User: The target is a nuclear transport factor 2 family protein from Enterobacteriaceae: MNTVSANLVIVRNEWYNAFYYADTEQLAYLQTEWFLSTNGQKFLTKEIQLKRILENKENIVKLKRSESDLQIREFKNIACVTGRAAIHDGDNITQTNFIENWIKINGKWKIQFISFESE

The starting binder is a nanobody: QVQLVESGGGLVQAGGSLRLSCGASGTDFSKYKMGWYRQASGKQRELVASITAKGSTNYADSVKGRFTISRDNAKNTVYLQMNSLKPEDTAVYYCKALMITVVFIGDYWGQGTQVTVSS

The two are predicted to dock like this:
Amino acid sequence: MNTVSANLVIVRNEWYNAFYYADTEQLAYLQTEWFLSTNGQKFLTKEIQLKRILENKENIVKLKRSESDLQIREFKNIACVTGRAAIHDGDNITQTNFIENWIKINGKWKIQFISFESE
Amino acid sequence: QVQLVESGGGLVQAGGSLRLSCGASGTDFSKYKMGWYRQASGKQRELVASITAKGSTNYADSVKGRFTISRDNAKNTVYLQMNSLKPEDTAVYYCKALMITVVFIGDYWGQGTQVTVSS
């Protein structure tokens, strides 16, 4: 059983906060240069994600995220986080399973990949 | 192939009404947040109205009480009923489909339809 470090948990929280506050500078800092995300149908690069955040700021800042069933498997320089996310947009709730992949570069955790269950 | 096609725009006298339609094809948009945006000449595009997958609506203050957004998921269509039109409502109106899966932003835009309100 791997011991979850407080540093990874803190960085994950900072990363999600950066997204939902549309803070693209902080978000980009916490991602690798090669960051990718996918919903199982399409990949988005870091550049496209950041552009779309700016274009959709008014929608993003209204969302609330929660998570459950979190499992963190951490090694020295690589970590995998799995779980289920719930996104609230007013009374509308959507849920999805996710997998995050993190890498430690120069002592700092950065996310390099996230995927979501296609529904 | 995913497409959003707006229709129903035109020239109308102040105080009149128009109904815009946005026909969606190429995927099931029932899970998408749908919205109408407008862009007047020389101005930034702004949100007019949005409707979630479950039917919750949101309106810009400038159109509250005059405009009504609705959706018909069986027809994959979104409507904007515009009443009591004013010259300041003159703009190109765009339909948008948005689905944000945690940090993955999927969006589509229509080509726009011109609405011109004369005094």

Where do they meet?

Advisor: Mainly at the binder's CDR3, numbered sequentially along the chain. It lies between the target's helices and strands, among hydrophobic residues such as Trp15, Tyr16, Phe19 and Phe116, with Arg52, Asp89 and Glu119 around the edges. All structures and binding outcomes here are computed, not measured. Each round is compared with the template, the best design so far.

User: What does S56F/V103L do?

Advisor: Predicted affinity is far lower. In the template, binder Ser56 in CDR2 hydrogen-bonds to target Asp91, while Val103 in CDR3 nestles against target Trp15, Tyr16, Phe19, Ile114 and Phe116. Phenylalanine cannot make that bond and leucine needs more room, but no reliable pose emerges to show which matters.

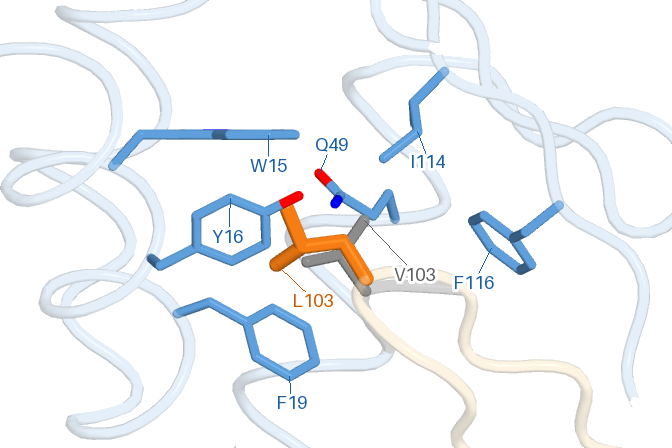
V103L near target Trp15, Phe19 and Phe116, with the old side chain gray, the new one orange and target residues blue. Dashes in these pictures mark polar contacts in a single prediction; only those that persist from model to model count as bonds in the text.

User: And I100L/V103L?

Advisor: This pair is predicted to weaken binding greatly. In CDR3, Leu100 trades target Phe19 for Asn59, and Leu103 loses target Tyr16, Ile114, Phe116 and the backbone hydrogen bond to Gln49. Binder Val102 also loses its bond to target Tyr20, suggesting a poorly seated loop.

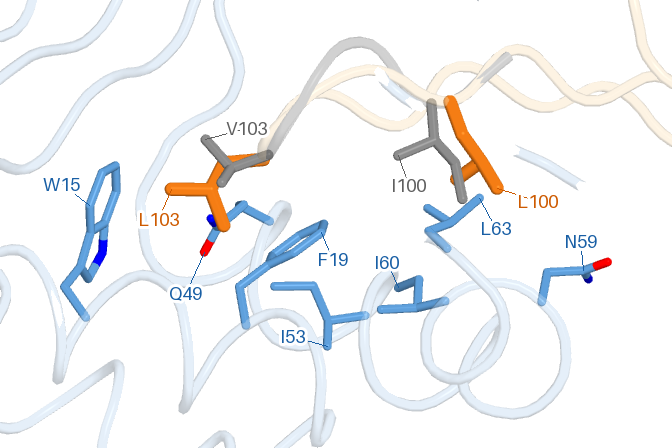
I100L/V103L with target Trp15, Phe19, Asn59 and Leu63.

User: What about V103D/I105Y?

Advisor: Predicted affinity drops sharply, and the model finds no dependable pose. Aspartate brings charge to a hydrophobic spot, while tyrosine adds bulk where CDR3's Ile105 lay against target Phe19, Arg52 and Ile53. Either could be responsible.

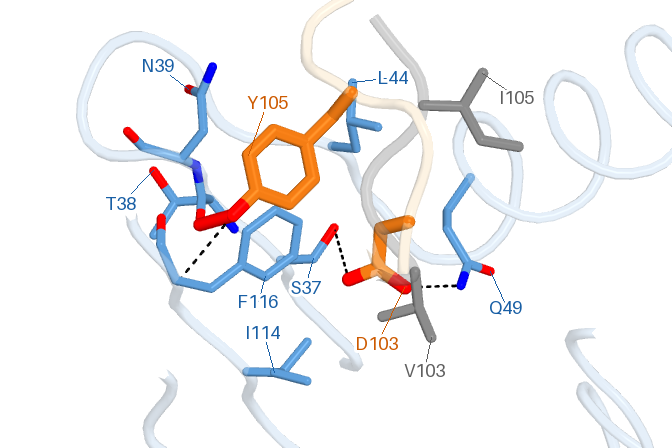
V103D/I105Y with target Leu44, Gln49 and Phe116.

User: How does T52S/T101P fare?

Advisor: It is expected to be a much weaker binder. Ser52 in CDR2 gains a hydrogen bond to target Asp91. However, Thr101 in CDR3 rested on target Thr96 and Phe116, and proline only grazes Phe116. Lost packing or a constrained backbone may outweigh the new bond.

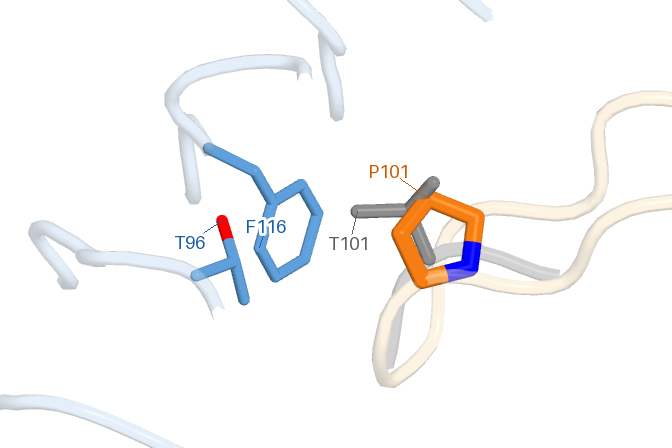
T101P with target Thr96 and Phe116.

User: What happens with V103I alone?

Advisor: It is predicted to be strongly deleterious, leaving no trustworthy pose. Isoleucine keeps valine's branching and adds just one carbon, so the pocket by target Trp15 and Phe19 appears to have little spare room.

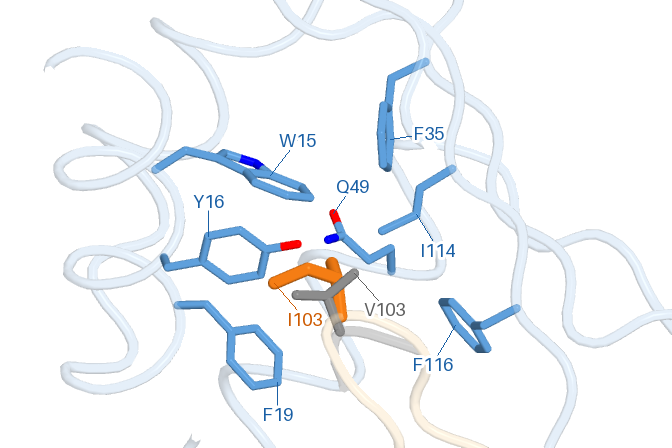
V103I with target Trp15, Tyr16, Phe19 and Phe116.

User: And V103S/I105L?

Advisor: Predicted affinity is again far lower. Small, polar Ser103 only brushes the target. Leu105 leaves target Phe19, Arg52 and Ile53 for Thr38, Asn39, Lys42 and Leu44, where binder Phe104 sat. The loop shifts, perhaps because serine cannot anchor it, though both swaps may contribute.

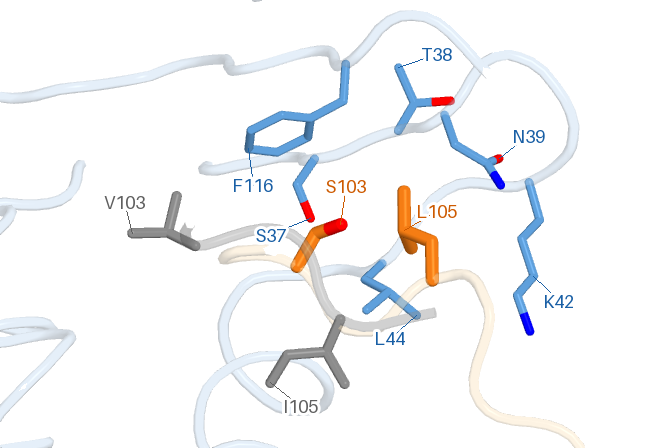
V103S/I105L with target Asn39, Lys42 and Leu44, the old binder overlaid on the new pose.

User: What does M99R do?

Advisor: Predicted affinity increases, and this becomes the template. Met99 in CDR3 had no consistent contact, whereas arginine forms a salt bridge with target Glu119, as binder Lys31 now does too. Pairing charges at this acidic edge plausibly outweighs the lost bridge from binder Lys33 to target Asp89.

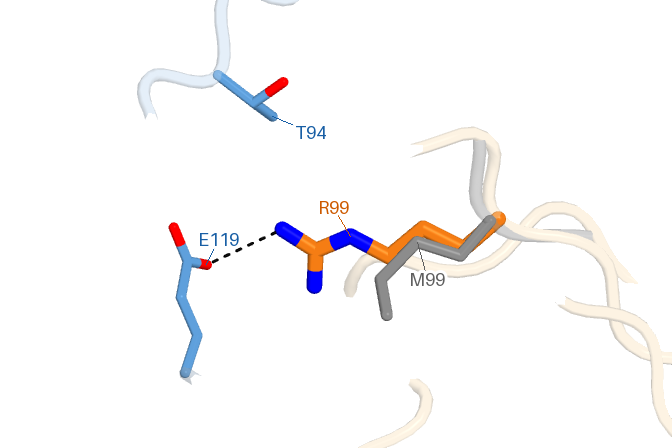
M99R with target Thr94 and Glu119.

User: What about I105V?

Advisor: It is predicted to weaken binding. Valine keeps target Arg52 and Ile53 and picks up Asn56, but no longer reaches Phe19. Binder Val103 also loses its backbone bond to target Gln49, and Lys31 its salt bridge. The shorter side chain probably underfills the space.

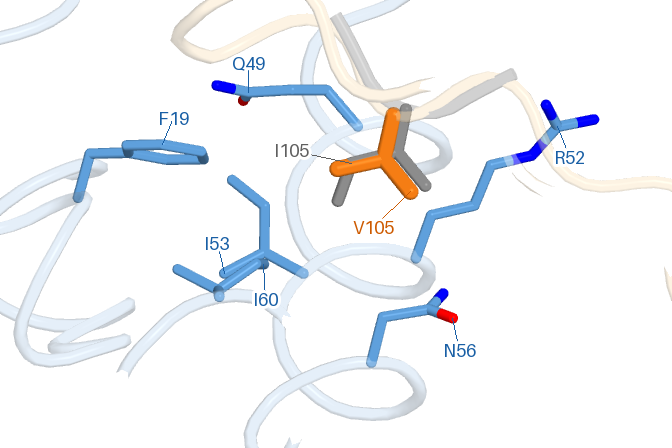
I105V with target Phe19, Arg52, Ile53 and Asn56.

User: And F104I?

Advisor: Predicted affinity decreases steeply. Phe104 in CDR3 spreads across target Ser37, Thr38, Asn39, Lys42, Leu44 and Phe116. Isoleucine keeps all but Lys42, and the bond from binder Val103 to target Gln49 disappears. A shorter side chain branching near the backbone may suit this surface poorly.

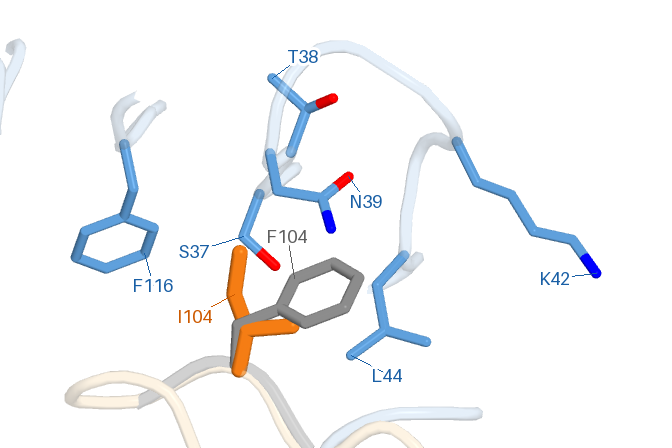
F104I with target Asn39, Lys42, Leu44 and Phe116.

User: How does V102L/G106E fare?

Advisor: The pair is predicted to be beneficial, and both CDR3 swaps enter the template. Leu102 keeps valine's contacts with target Tyr16, Ile87 and Phe116 and adds Arg65 and Phe98. Glu106, like the glycine before it, makes only glancing contact, and binder Lys33 regains its bridge to target Asp89. Fuller packing is a likely explanation, but neither swap is tested alone.

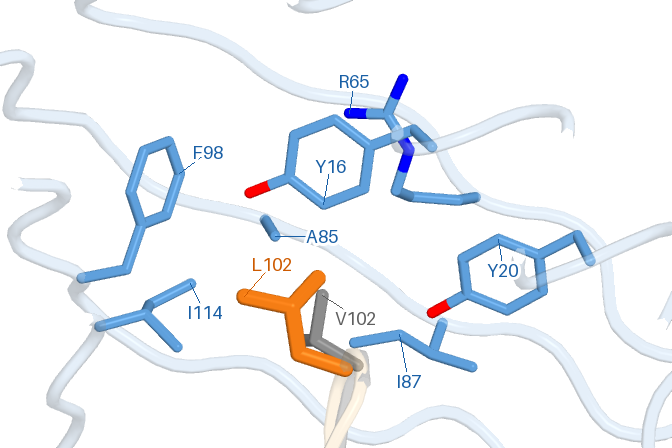
V102L with target Tyr16, Arg65, Ile87 and Phe98.

User: What does I105Q do?

Advisor: Predicted affinity is much lower. The contacts do not explain it: glutamine keeps isoleucine's partners and adds hydrogen bonds to target Asn56 and the backbones of Gln49 and Ile53. Possibly these fail to repay the cost of stripping water from an amide beside target Phe19.

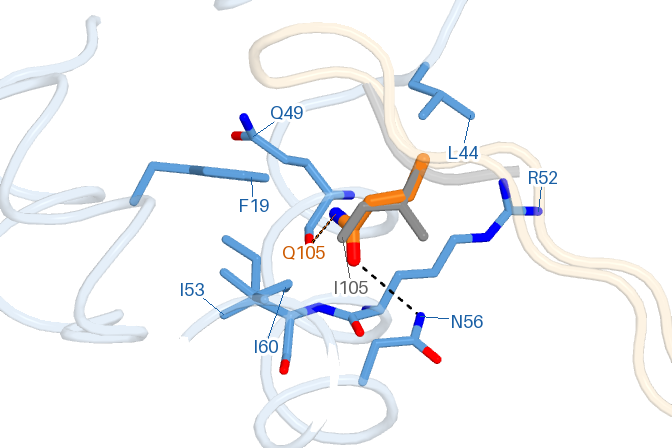
I105Q with target Phe19, Gln49, Ile53 and Asn56.

User: What about F104M?

Advisor: It is predicted to be neutral, so the template keeps Phe104. Methionine loses target Ser37 but retains the other partners, including Lys42, which isoleucine missed. Reach and shape seem to matter more here than an aromatic ring.

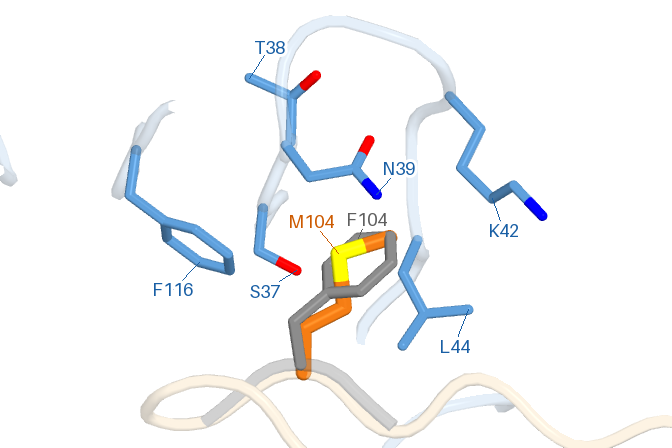
F104M with target Ser37, Lys42, Leu44 and Phe116.

User: And I105Y/D107E?

Advisor: This is expected to be a far weaker binder, with no credible pose. Asp107 in CDR3 forms a salt bridge with target Arg52 and a hydrogen bond with Asn56, close to the like charge of Glu55. Longer glutamate could upset that arrangement, or tyrosine could crowd the helix.

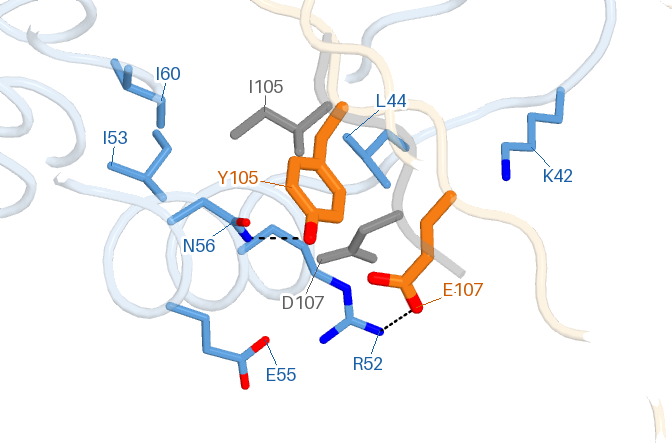
I105Y/D107E with target Arg52, Glu55 and Asn56.

User: What happens with R99P/L102F?

Advisor: Predicted affinity falls a long way. Proline removes binder Arg99's now faint contact with target Ser118 and Glu119. Phe102 adds target Ala85, Thr96 and Ile114 while losing Arg65, but binder Leu98 comes away from target Asn56 and Asn59. Either proline's rigidity or the ring's bulk may distort the loop.

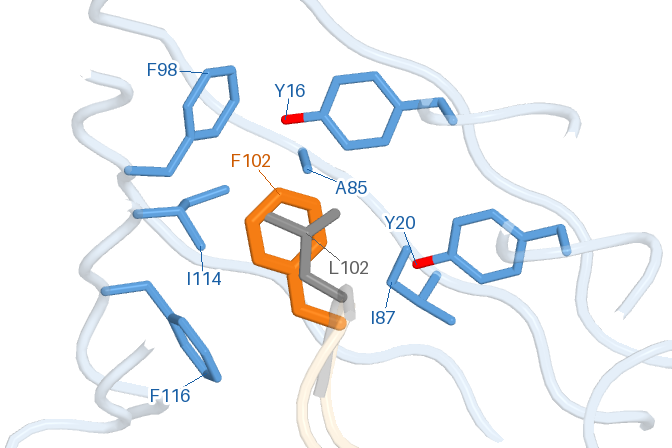
L102F with target Tyr16, Ala85, Phe98 and Ile114.

User: How about K33R/L102I?

Advisor: These swaps are predicted to strengthen binding, and both join the template. Arg33 in CDR1 keeps the salt bridge to target Asp89 but drops the hydrogen bond to Asn59. Ile102 exchanges target Arg65 and Ile87 for Ala85 and Thr96, keeping its backbone bond to Tyr20. It may fit the strands better, though the credit cannot be divided.

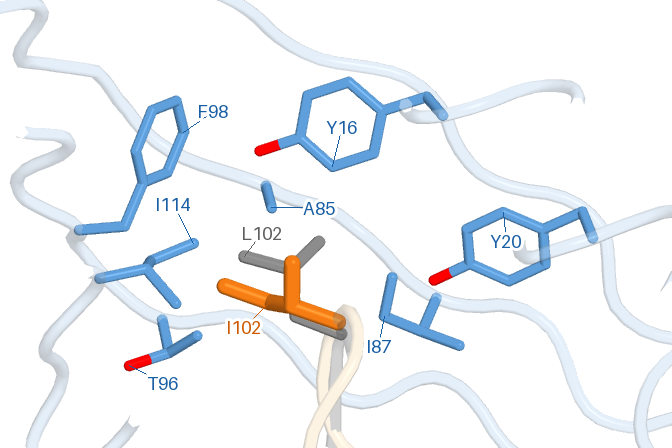
L102I with target Tyr16, Ala85, Thr96 and Phe98.

User: And L98F/V103N?

Advisor: The combination is predicted to be highly deleterious. Phe98 in CDR3 touches target Asn56 and Asn59 just as leucine did. Polar Asn103 loses target Tyr16, Ile114 and the backbone bond to Gln49, making it the likelier cause.

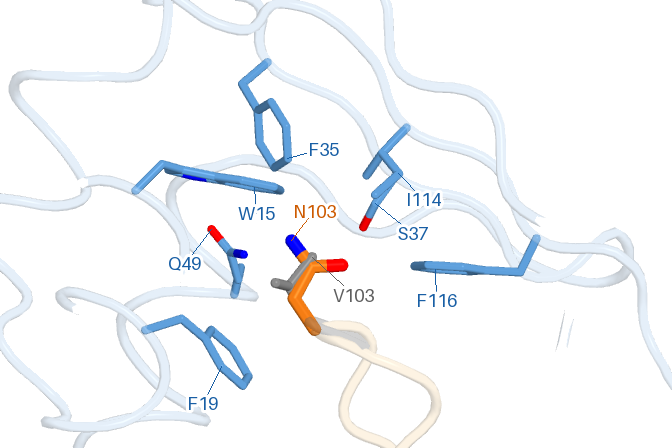
V103N with target Trp15, Phe19, Gln49 and Ile114.

User: What does K31P do?

Advisor: Predicted affinity is essentially unchanged, and the template stays. By now Lys31 in CDR1 only skims target Glu119, so there is apparently little to lose when proline makes no lasting contact.

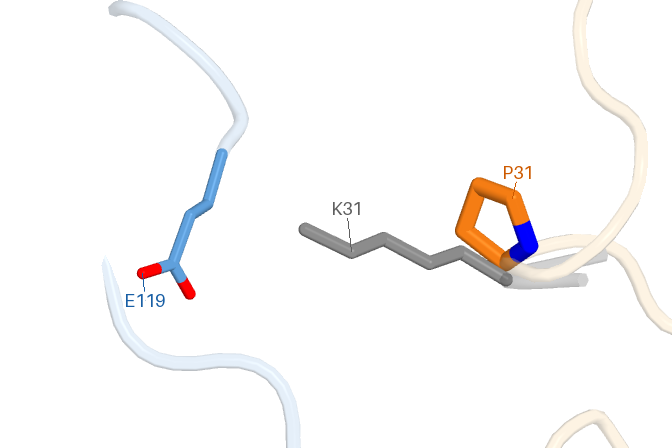
K31P with target Glu119.

User: What about A53Y?

Advisor: Predicted affinity is lower. Ala53 in CDR2 rests on target Asn92. Tyrosine keeps that contact and adds a hydrogen bond to Asp89, but binder Lys54 loses its hold on Asn92. The ring may crowd this target loop, although the contacts leave the reason uncertain.

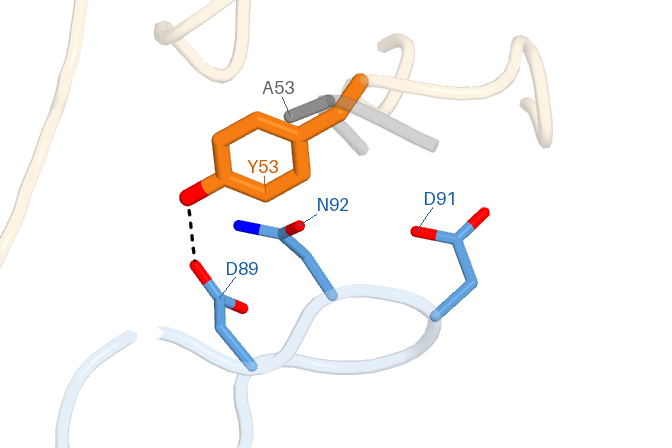
A53Y with target Asp89, Asp91 and Asn92.

User: Which design comes out best?

Advisor: The template carrying K33R/M99R/V102I/G106E, whose predicted affinity is far higher than the starting binder's: QVQLVESGGGLVQAGGSLRLSCGASGTDFSKYRMGWYRQASGKQRELVASITAKGSTNYADSVKGRFTISRDNAKNTVYLQMNSLKPEDTAVYYCKALRITIVFIEDYWGQGTQVTVSS

Its modelled interface is confident, with binder Glu106 now hydrogen-bonding to target Asn39.

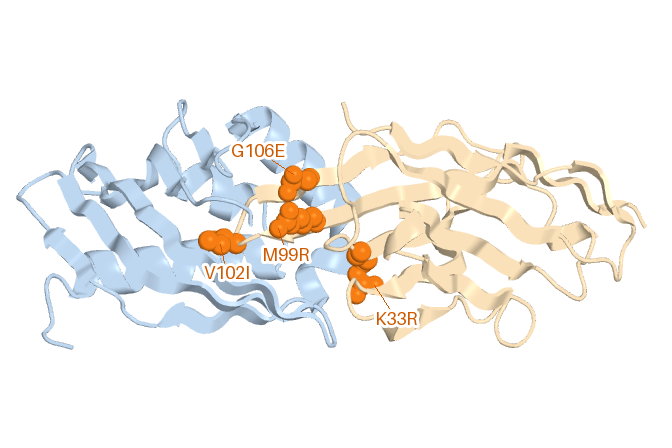
The whole final complex, target pale blue and binder pale orange, with side chains that differ from the start as orange spheres.

User: So what does this target want from a binder?

Advisor: The predictions favor a closely fitted hydrophobic CDR3, running from Ile100 to Ile105. Binder position 103 wants valine beside target Trp15, Tyr16 and Phe19: every design replacing it fares far worse, even with isoleucine alone. Position 105 prefers isoleucine, hydrophobic and long enough to reach target Phe19. Position 104 needs reach toward target Lys42, from phenylalanine or methionine. Position 102 accommodates leucine or isoleucine near target Phe98, though each arrives with another swap.

Around that core, the predictions favor complementary charges: binder Arg99 near target Glu119, Arg33 against Asp89, and Asp107 against Arg52. They argue against polar side chains at binder positions 103 and 105, tyrosine at 53 and, less certainly, proline at 99 or 101. Extra hydrogen bonds do not appear to make up for a poorer fit.